# Mutating an antibody Fv against the enamine deaminase RidA

The target is the enamine deaminase RidA from Alphaproteobacteria.

Target sequence: MTDMITRMNPPSLPDTTAIGYAQISVAEPGRMAFVSGQVASAEAVEIGFDAQVADVMAKAAAALEALDATPADIVMARVYVVDLDQARLGATVERFNAFCNGATPSLTGVGVAALAGPGLLIEMELQVRLRT

Starting Fv, numbered sequentially along each chain (H: marks heavy, L: light, and target residues have no prefix): VH: EVKLHQSGAELVNPGASVKISCKAPGYTINPSDAEWVKQRPGHGLEWIGEINKELGIENYNEKFKDKATFTADTSSNTAYMQLSSLTSDDSAVYYCAKRPQYYWGQGTTVTVSS VL: DIELTQSPSSMYASLGERVTITCKASQDIYYKLNWFQQKPGKSPKTLIYHTNKLGDGVPSRFSGSGSGQDYSLIISSLEFEDMGIYYCLQFSYYGSTFGGGTKLELK

Every structure and effect described here comes from computer prediction, not from measurement.

## L:Y30->I

The L:Y30->I change is predicted to decrease affinity for the target sharply. In the starting design, this CDR-L1 tyrosine rests against the target's A98 and N101, where a helix gives way to a loop. With isoleucine, the Fv has no reliable modelled placement, so there are no new contacts to compare. A short, branched side chain may be a poor substitute for a broad ring on this surface. The starting sequence remains the working design.

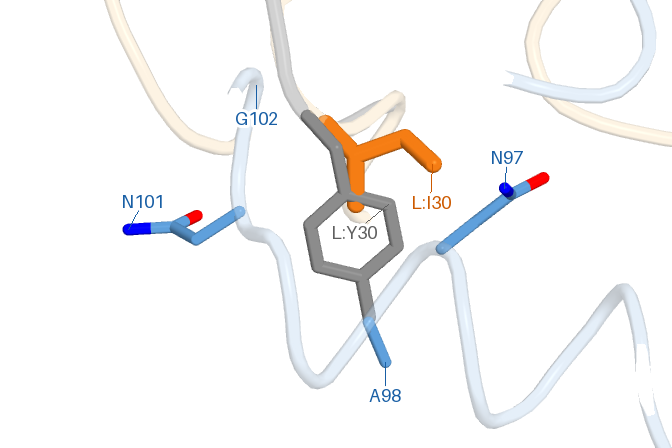
L:Y30->I laid onto the earlier pose near target N97, A98, N101 and G102, with the old side chain gray, the new one orange and the target's residues blue. Dashes in these pictures mark polar contacts in a single prediction; the description keeps to bonds found in a majority of the models.

## L:K32->Q

L:K32->Q, also in CDR-L1, strongly disfavors binding in the prediction. The lysine donates a hydrogen bond to N97 on the target's helix, and the glutamine variant cannot be positioned with any certainty. Glutamine can donate hydrogen bonds too, but it is shorter and uncharged, so lysine's reach or charge may be what matters. The lysine stays.

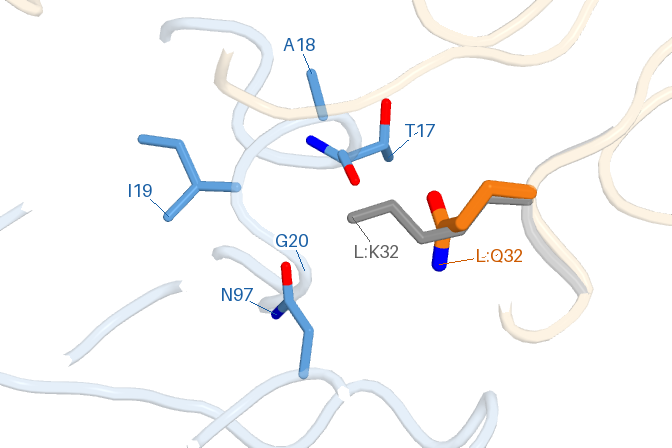
L:K32->Q laid onto the earlier pose, with target T17, A18, I19, G20 and N97.

## L:F91->Y

In summary, L:F91->Y is a predicted improvement. This CDR-L3 ring lies against T17 and A18 in the target's N-terminal loop, and tyrosine keeps both contacts. The gains appear elsewhere: L:H50 forms a hydrogen bond to the backbone of G102, and L:Y94 packs against G90.

The added hydroxyl has no evident target partner of its own, so it may help indirectly, by adjusting how the light chain sits. L:F91->Y goes into the working design.

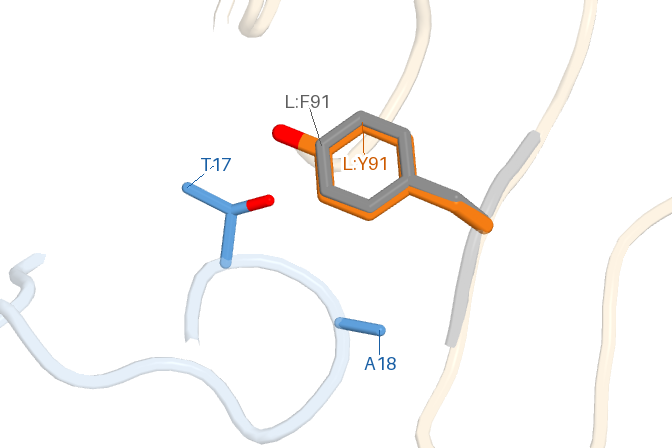
L:F91->Y beside target T17 and A18.

## L:K32->Q with L:Y91 in place

Set against the updated working design, the L:K32->Q variant is far inferior in predicted binding. The mutation again removes the lysine that bonds to N97, and again no trustworthy complex emerges. Seeing this on two backgrounds strengthens the inference that a neutral amide cannot do this lysine's job. The mutation is dropped.

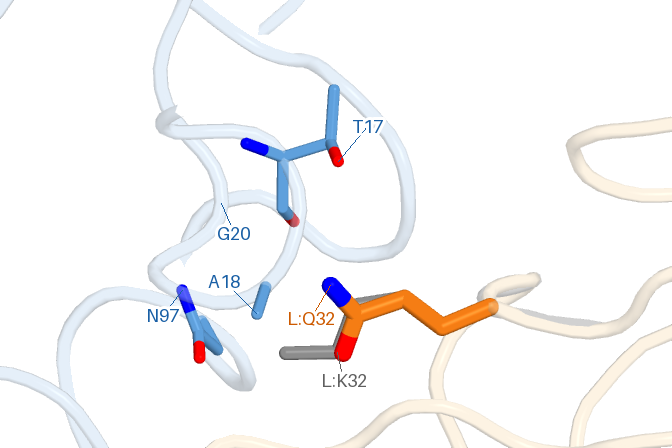
L:K32->Q laid onto the earlier pose, with target T17, A18, G20 and N97.

## H:E54->D/L:Y31->K

Once H:E54->D/L:Y31->K is made, the Fv is expected to grip the target much more loosely than the working design does. Beforehand, H:E54 in CDR-H2 touches the target's P14, while L:Y31 in CDR-L1 covers N101 and G102. Afterward, the model cannot settle on a binding arrangement.

One mutation shortens an acidic side chain and the other trades a ring for a flexible cation. This variant cannot tell us whether either is responsible alone, and neither is adopted here.

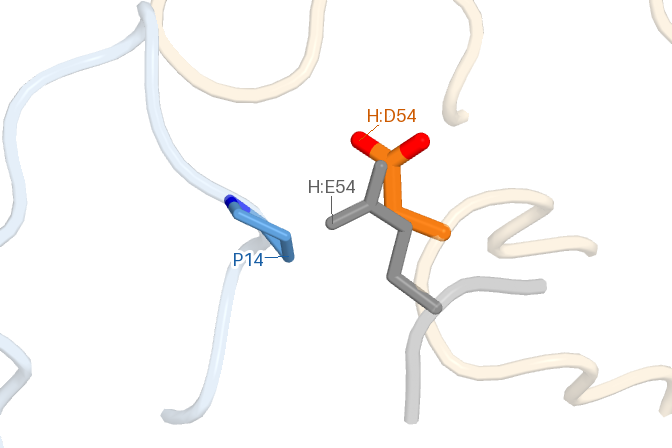
H:E54->D laid onto the earlier pose, next to target P14.

## H:P31->L/H:E54->D

The H:P31->L/H:E54->D change greatly increases predicted affinity. Position H:31 in CDR-H1 makes no consistent contact with the target as either proline or leucine, and H:D54 leans on P14 just as the glutamate did.

The surrounding interface does shift. In CDR-H3, H:K98 gains a hydrogen bond to the backbone of L13, and H:P100 packs against both D15 and T17. Meanwhile, H:L55 loses its packing on T16 and I19, and L:H50 loses its packing on G102.

Replacing proline frees the backbone, and aspartate is more compact than glutamate, so either could help the heavy chain settle along the target's N-terminal loop. The credit belongs to the pair, since neither is tested alone. Both join L:F91->Y in the working design.

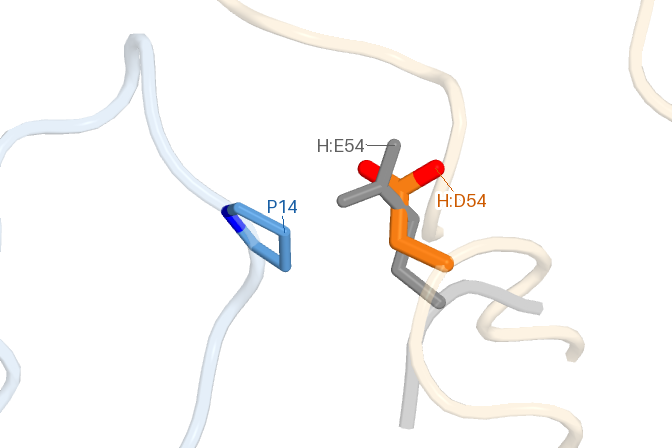
H:E54->D beside target P14.

## H:L55->I/L:Y30->F

H:L55->I/L:Y30->F is computed to disfavor binding heavily. In the working design, H:L55 in CDR-H2 only grazes D15, T16, I19 and Y21, while L:Y30 rests on N97 and A98. Neither replacement holds a consistent target contact, and H:Q101 loses its hydrogen bond to the backbone of N9.

Both mutations look conservative, since one moves a branch point and the other removes a hydroxyl. Together they appear to disturb the binding arrangement well beyond their own positions, though the blame cannot be divided between them. Both are discarded.

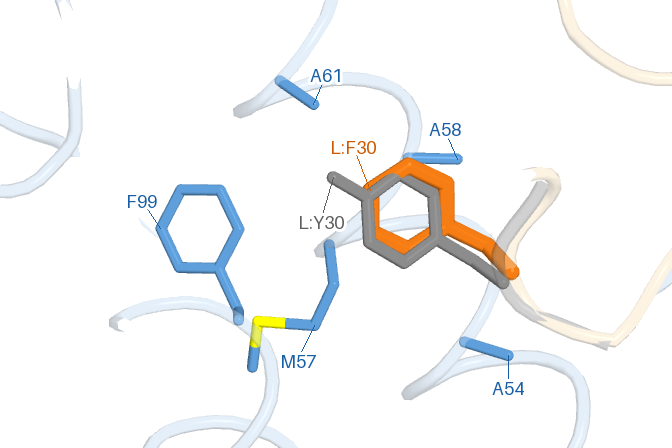
L:Y30->F with the old binder laid onto the new pose, near target A54, M57, A58, A61 and F99.

## H:L55->A

The prediction for H:L55->A is a large setback. Leucine makes only glancing contact with D15, T16, I19 and Y21, yet trimming it to alanine leaves the Fv without a dependable docked position.

Such light contacts do not explain so large an effect. Leucine may support the shape of CDR-H2 or help shield the edge of the interface. Either way, a side chain with little direct contact is not necessarily spare, and H:L55 is kept.

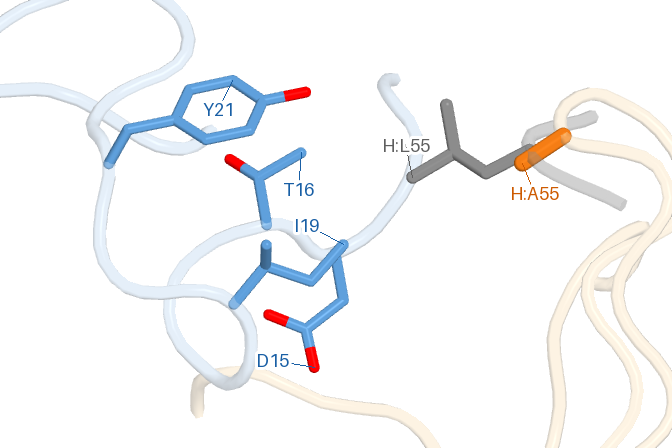
H:L55->A with target D15, T16, I19 and Y21.

## L:Y30->Q

Compared with the working design, the L:Y30->Q variant has inferior modelled binding. Where tyrosine packs against N97 and A98, glutamine merely brushes those residues and G102. L:Y93 picks up packing on I19, but that evidently does not compensate.

As with isoleucine, the likely shortcoming is the loss of a broad, rigid surface against the end of the helix. The earlier phenylalanine variant leaves open whether the hydroxyl matters too, because it carries a second mutation. Tyrosine stays.

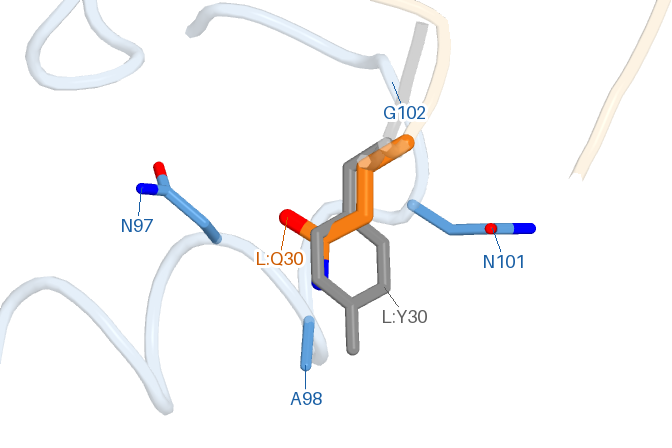
L:Y30->Q with target N97, A98, N101 and G102.

## H:R99->M/L:Y30->N

With H:R99->M/L:Y30->N, the Fv is predicted to hold the target far more loosely. H:R99 in CDR-H3 both packs against D15 and forms a salt bridge with it. Methionine keeps the packing but cannot pair with the charge, and the binder's acidic H:E35 ends up close to D15, which should be repulsive.

On the light chain, L:N30 exchanges the ring's packing for hydrogen bonds to the backbone of N97 and G102. Three other contacts disappear: H:P100 with D15, L:Y93 with L89, and the hydrogen bond from L:Y94 to E94. Either mutation could account for the decline, and the new hydrogen bonds do not rescue the pair. Neither is carried forward.

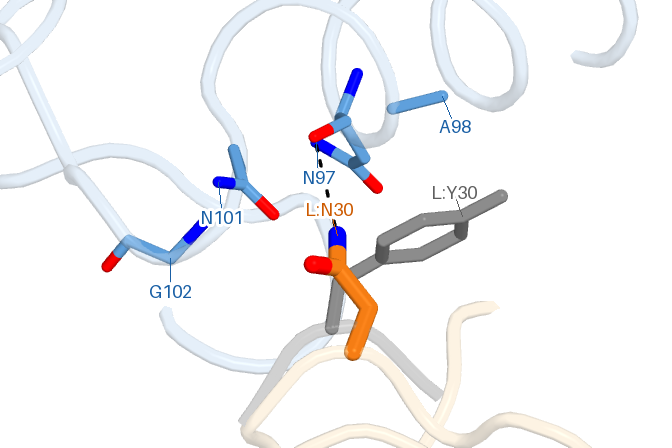
L:Y30->N with target N97, A98, N101 and G102.

## L:Y31->K

The L:Y31->K change leaves predicted affinity about where it was. Tyrosine contacts N101 and G102, whereas lysine contacts only G102. The neighboring L:Y30 picks up N101 and L:Y93 gains I19, which may offset the loss.

This same mutation was part of the earlier, much weaker pair with H:E54->D. The present background contains H:D54 as well and differs from that variant only by H:P31->L, which suggests that H:31 matters despite having no steady contact. With no gain from the lysine, the working design keeps L:Y31.

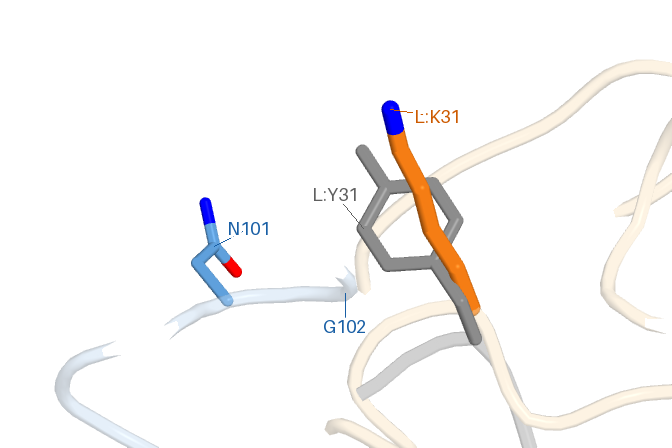
L:Y31->K beside target N101 and G102.

## H:P100->N

H:P100->N in CDR-H3 disfavors binding in the model. Proline nestles against N9, D15 and T17, and asparagine retains only D15. H:K98 gains a hydrogen bond to the backbone of P11, but the binder's H:D33 now presses against the target's D15, bringing two negative charges together.

Proline's compact ring probably both fills this spot and holds CDR-H3 in shape, which a more flexible polar residue would do less well. The proline is retained.

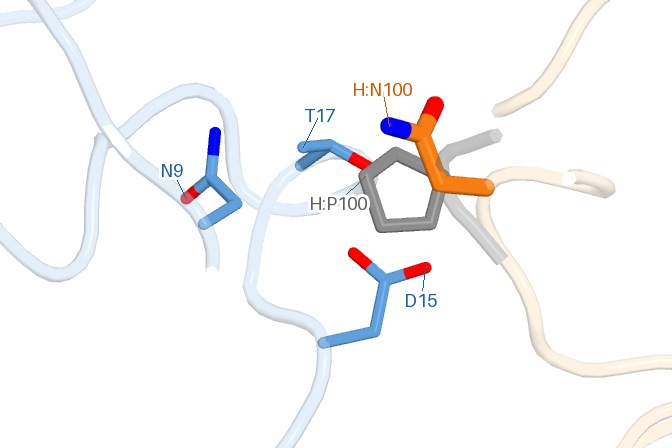
H:P100->N with target N9, D15 and T17.

## H:R99->E/H:P100->G

Overall, H:R99->E/H:P100->G is a major predicted setback. The arginine's salt bridge to D15 goes, as does the proline's packing on N9, D15 and T17. Each new residue makes a backbone hydrogen bond to D15 instead.

The losses spread across both chains. H:N30 and H:Q101 give up their hydrogen bonds to the backbone of S12 and N9, respectively, and L:Y30 comes away from N97. An acid facing an acid and a floppy glycine in place of proline are both plausible causes, but their effects cannot be separated. The working design is unchanged.

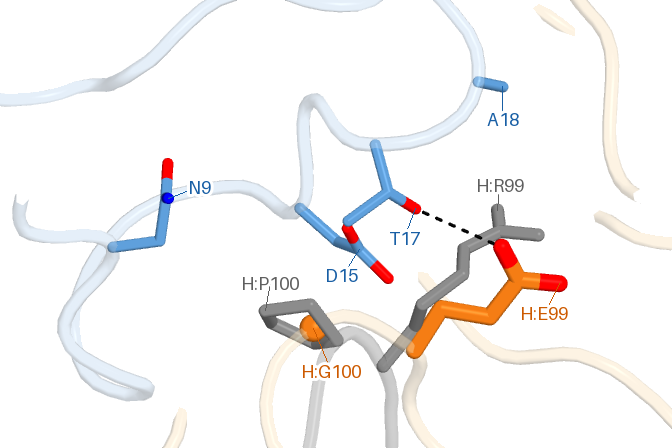
H:R99->E/H:P100->G with target N9, D15, T17 and A18.

## L:Y31->R

Against the working design, the L:Y31->R variant is essentially indistinguishable in computed binding. Like lysine, arginine keeps the contact with G102 and gives up N101, which L:Y30 takes over. L:Y93 also loses its packing on L89.

Two long, basic residues now give much the same result, suggesting that this position does not need a ring on this background and gains nothing from a positive charge. L:Y31 stays.

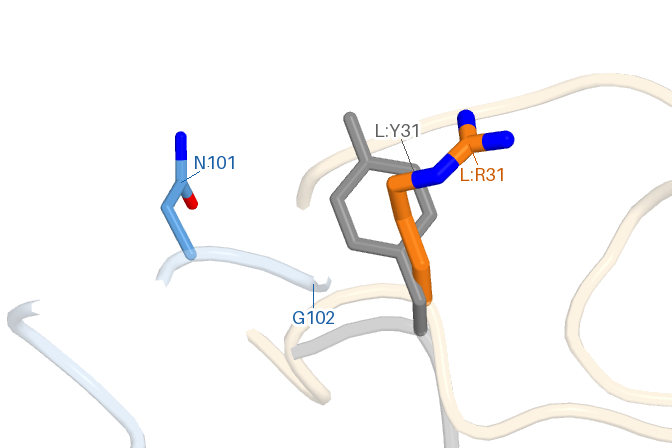
L:Y31->R beside target N101 and G102.

## H:Y103->T

After H:Y103->T, the Fv is expected to grip the target about as tightly as before. This CDR-H3 tyrosine lies against P11, and the smaller threonine has no lasting target contact. The variant also loses the packing of H:P100 on D15 and of L:Y93 on L89, along with the hydrogen bond from H:Q101 to N9. Its only gain is L:Y30 on N101.

The contacts do not explain why so many losses cost so little, though the ring on P11 seems dispensable. The mutation is not adopted.

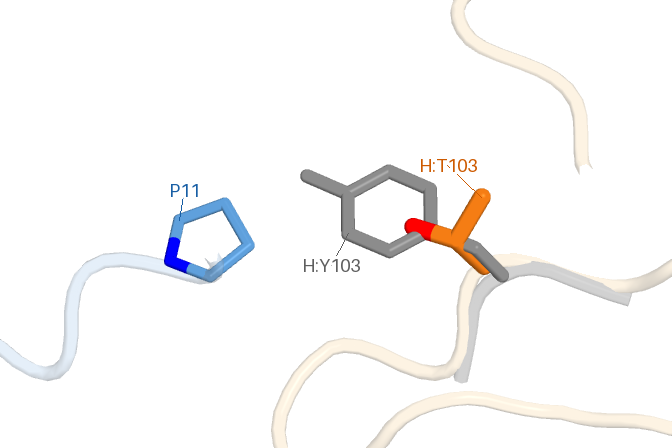
H:Y103->T beside target P11.

## What this target wants from a binder

The best design carries H:P31->L/H:E54->D/L:F91->Y. Its complex is modelled with confidence, and it is predicted to bind far better than the starting Fv.

Final sequence: VH: EVKLHQSGAELVNPGASVKISCKAPGYTINLSDAEWVKQRPGHGLEWIGEINKDLGIENYNEKFKDKATFTADTSSNTAYMQLSSLTSDDSAVYYCAKRPQYYWGQGTTVTVSS VL: DIELTQSPSSMYASLGERVTITCKASQDIYYKLNWFQQKPGKSPKTLIYHTNKLGDGVPSRFSGSGSGQDYSLIISSLEFEDMGIYYCLQYSYYGSTFGGGTKLELK

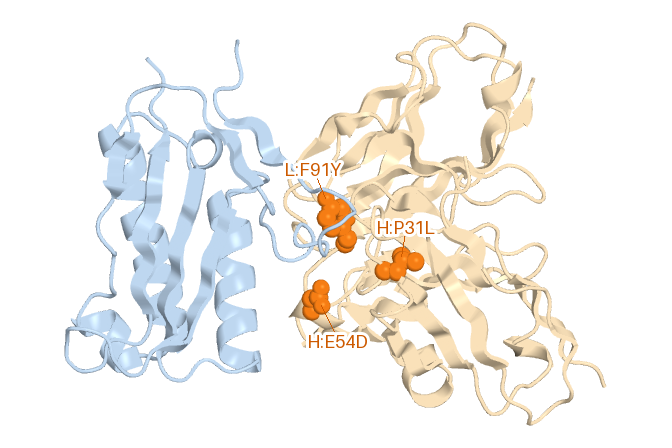
The whole final complex, with the target pale blue, the binder pale orange and the side chains that differ from the start as orange spheres.

The predictions favor a heavy chain that follows the target's N-terminal loop from N9 to I19. Much of that hold is on the target's backbone, through hydrogen bonds from H:T28, H:N30, H:D33, H:N52, H:K98 and H:Q101. At D15, they favor arginine at H:99 for the salt bridge and proline at H:100 for packing, with acidic side chains kept from crowding the aspartate. Leucine at H:31 and aspartate at H:54 are favored as a pair, and H:55 is best left as leucine despite its slight contact.

On the light chain, the predictions favor tyrosines. L:Y91 covers T17 and A18, L:Y93 links the backbone of A18 to the helix around Q86 to V93, and L:Y94 bonds to E94, although only the first of these was varied. L:Y30 lies on N97 and A98, and every variant that replaces it fares worse. Lysine is preferred to glutamine at L:32 on both backgrounds tested, even though its bond to N97 is not among the final design's steady contacts.

L:31 and H:103 look the most tolerant, accepting lysine or arginine and threonine, respectively, without a predicted gain. The predictions argue against trading close packing for small polar groups at L:30 or H:100, and against assuming that a residue is unimportant because it makes little contact with the target.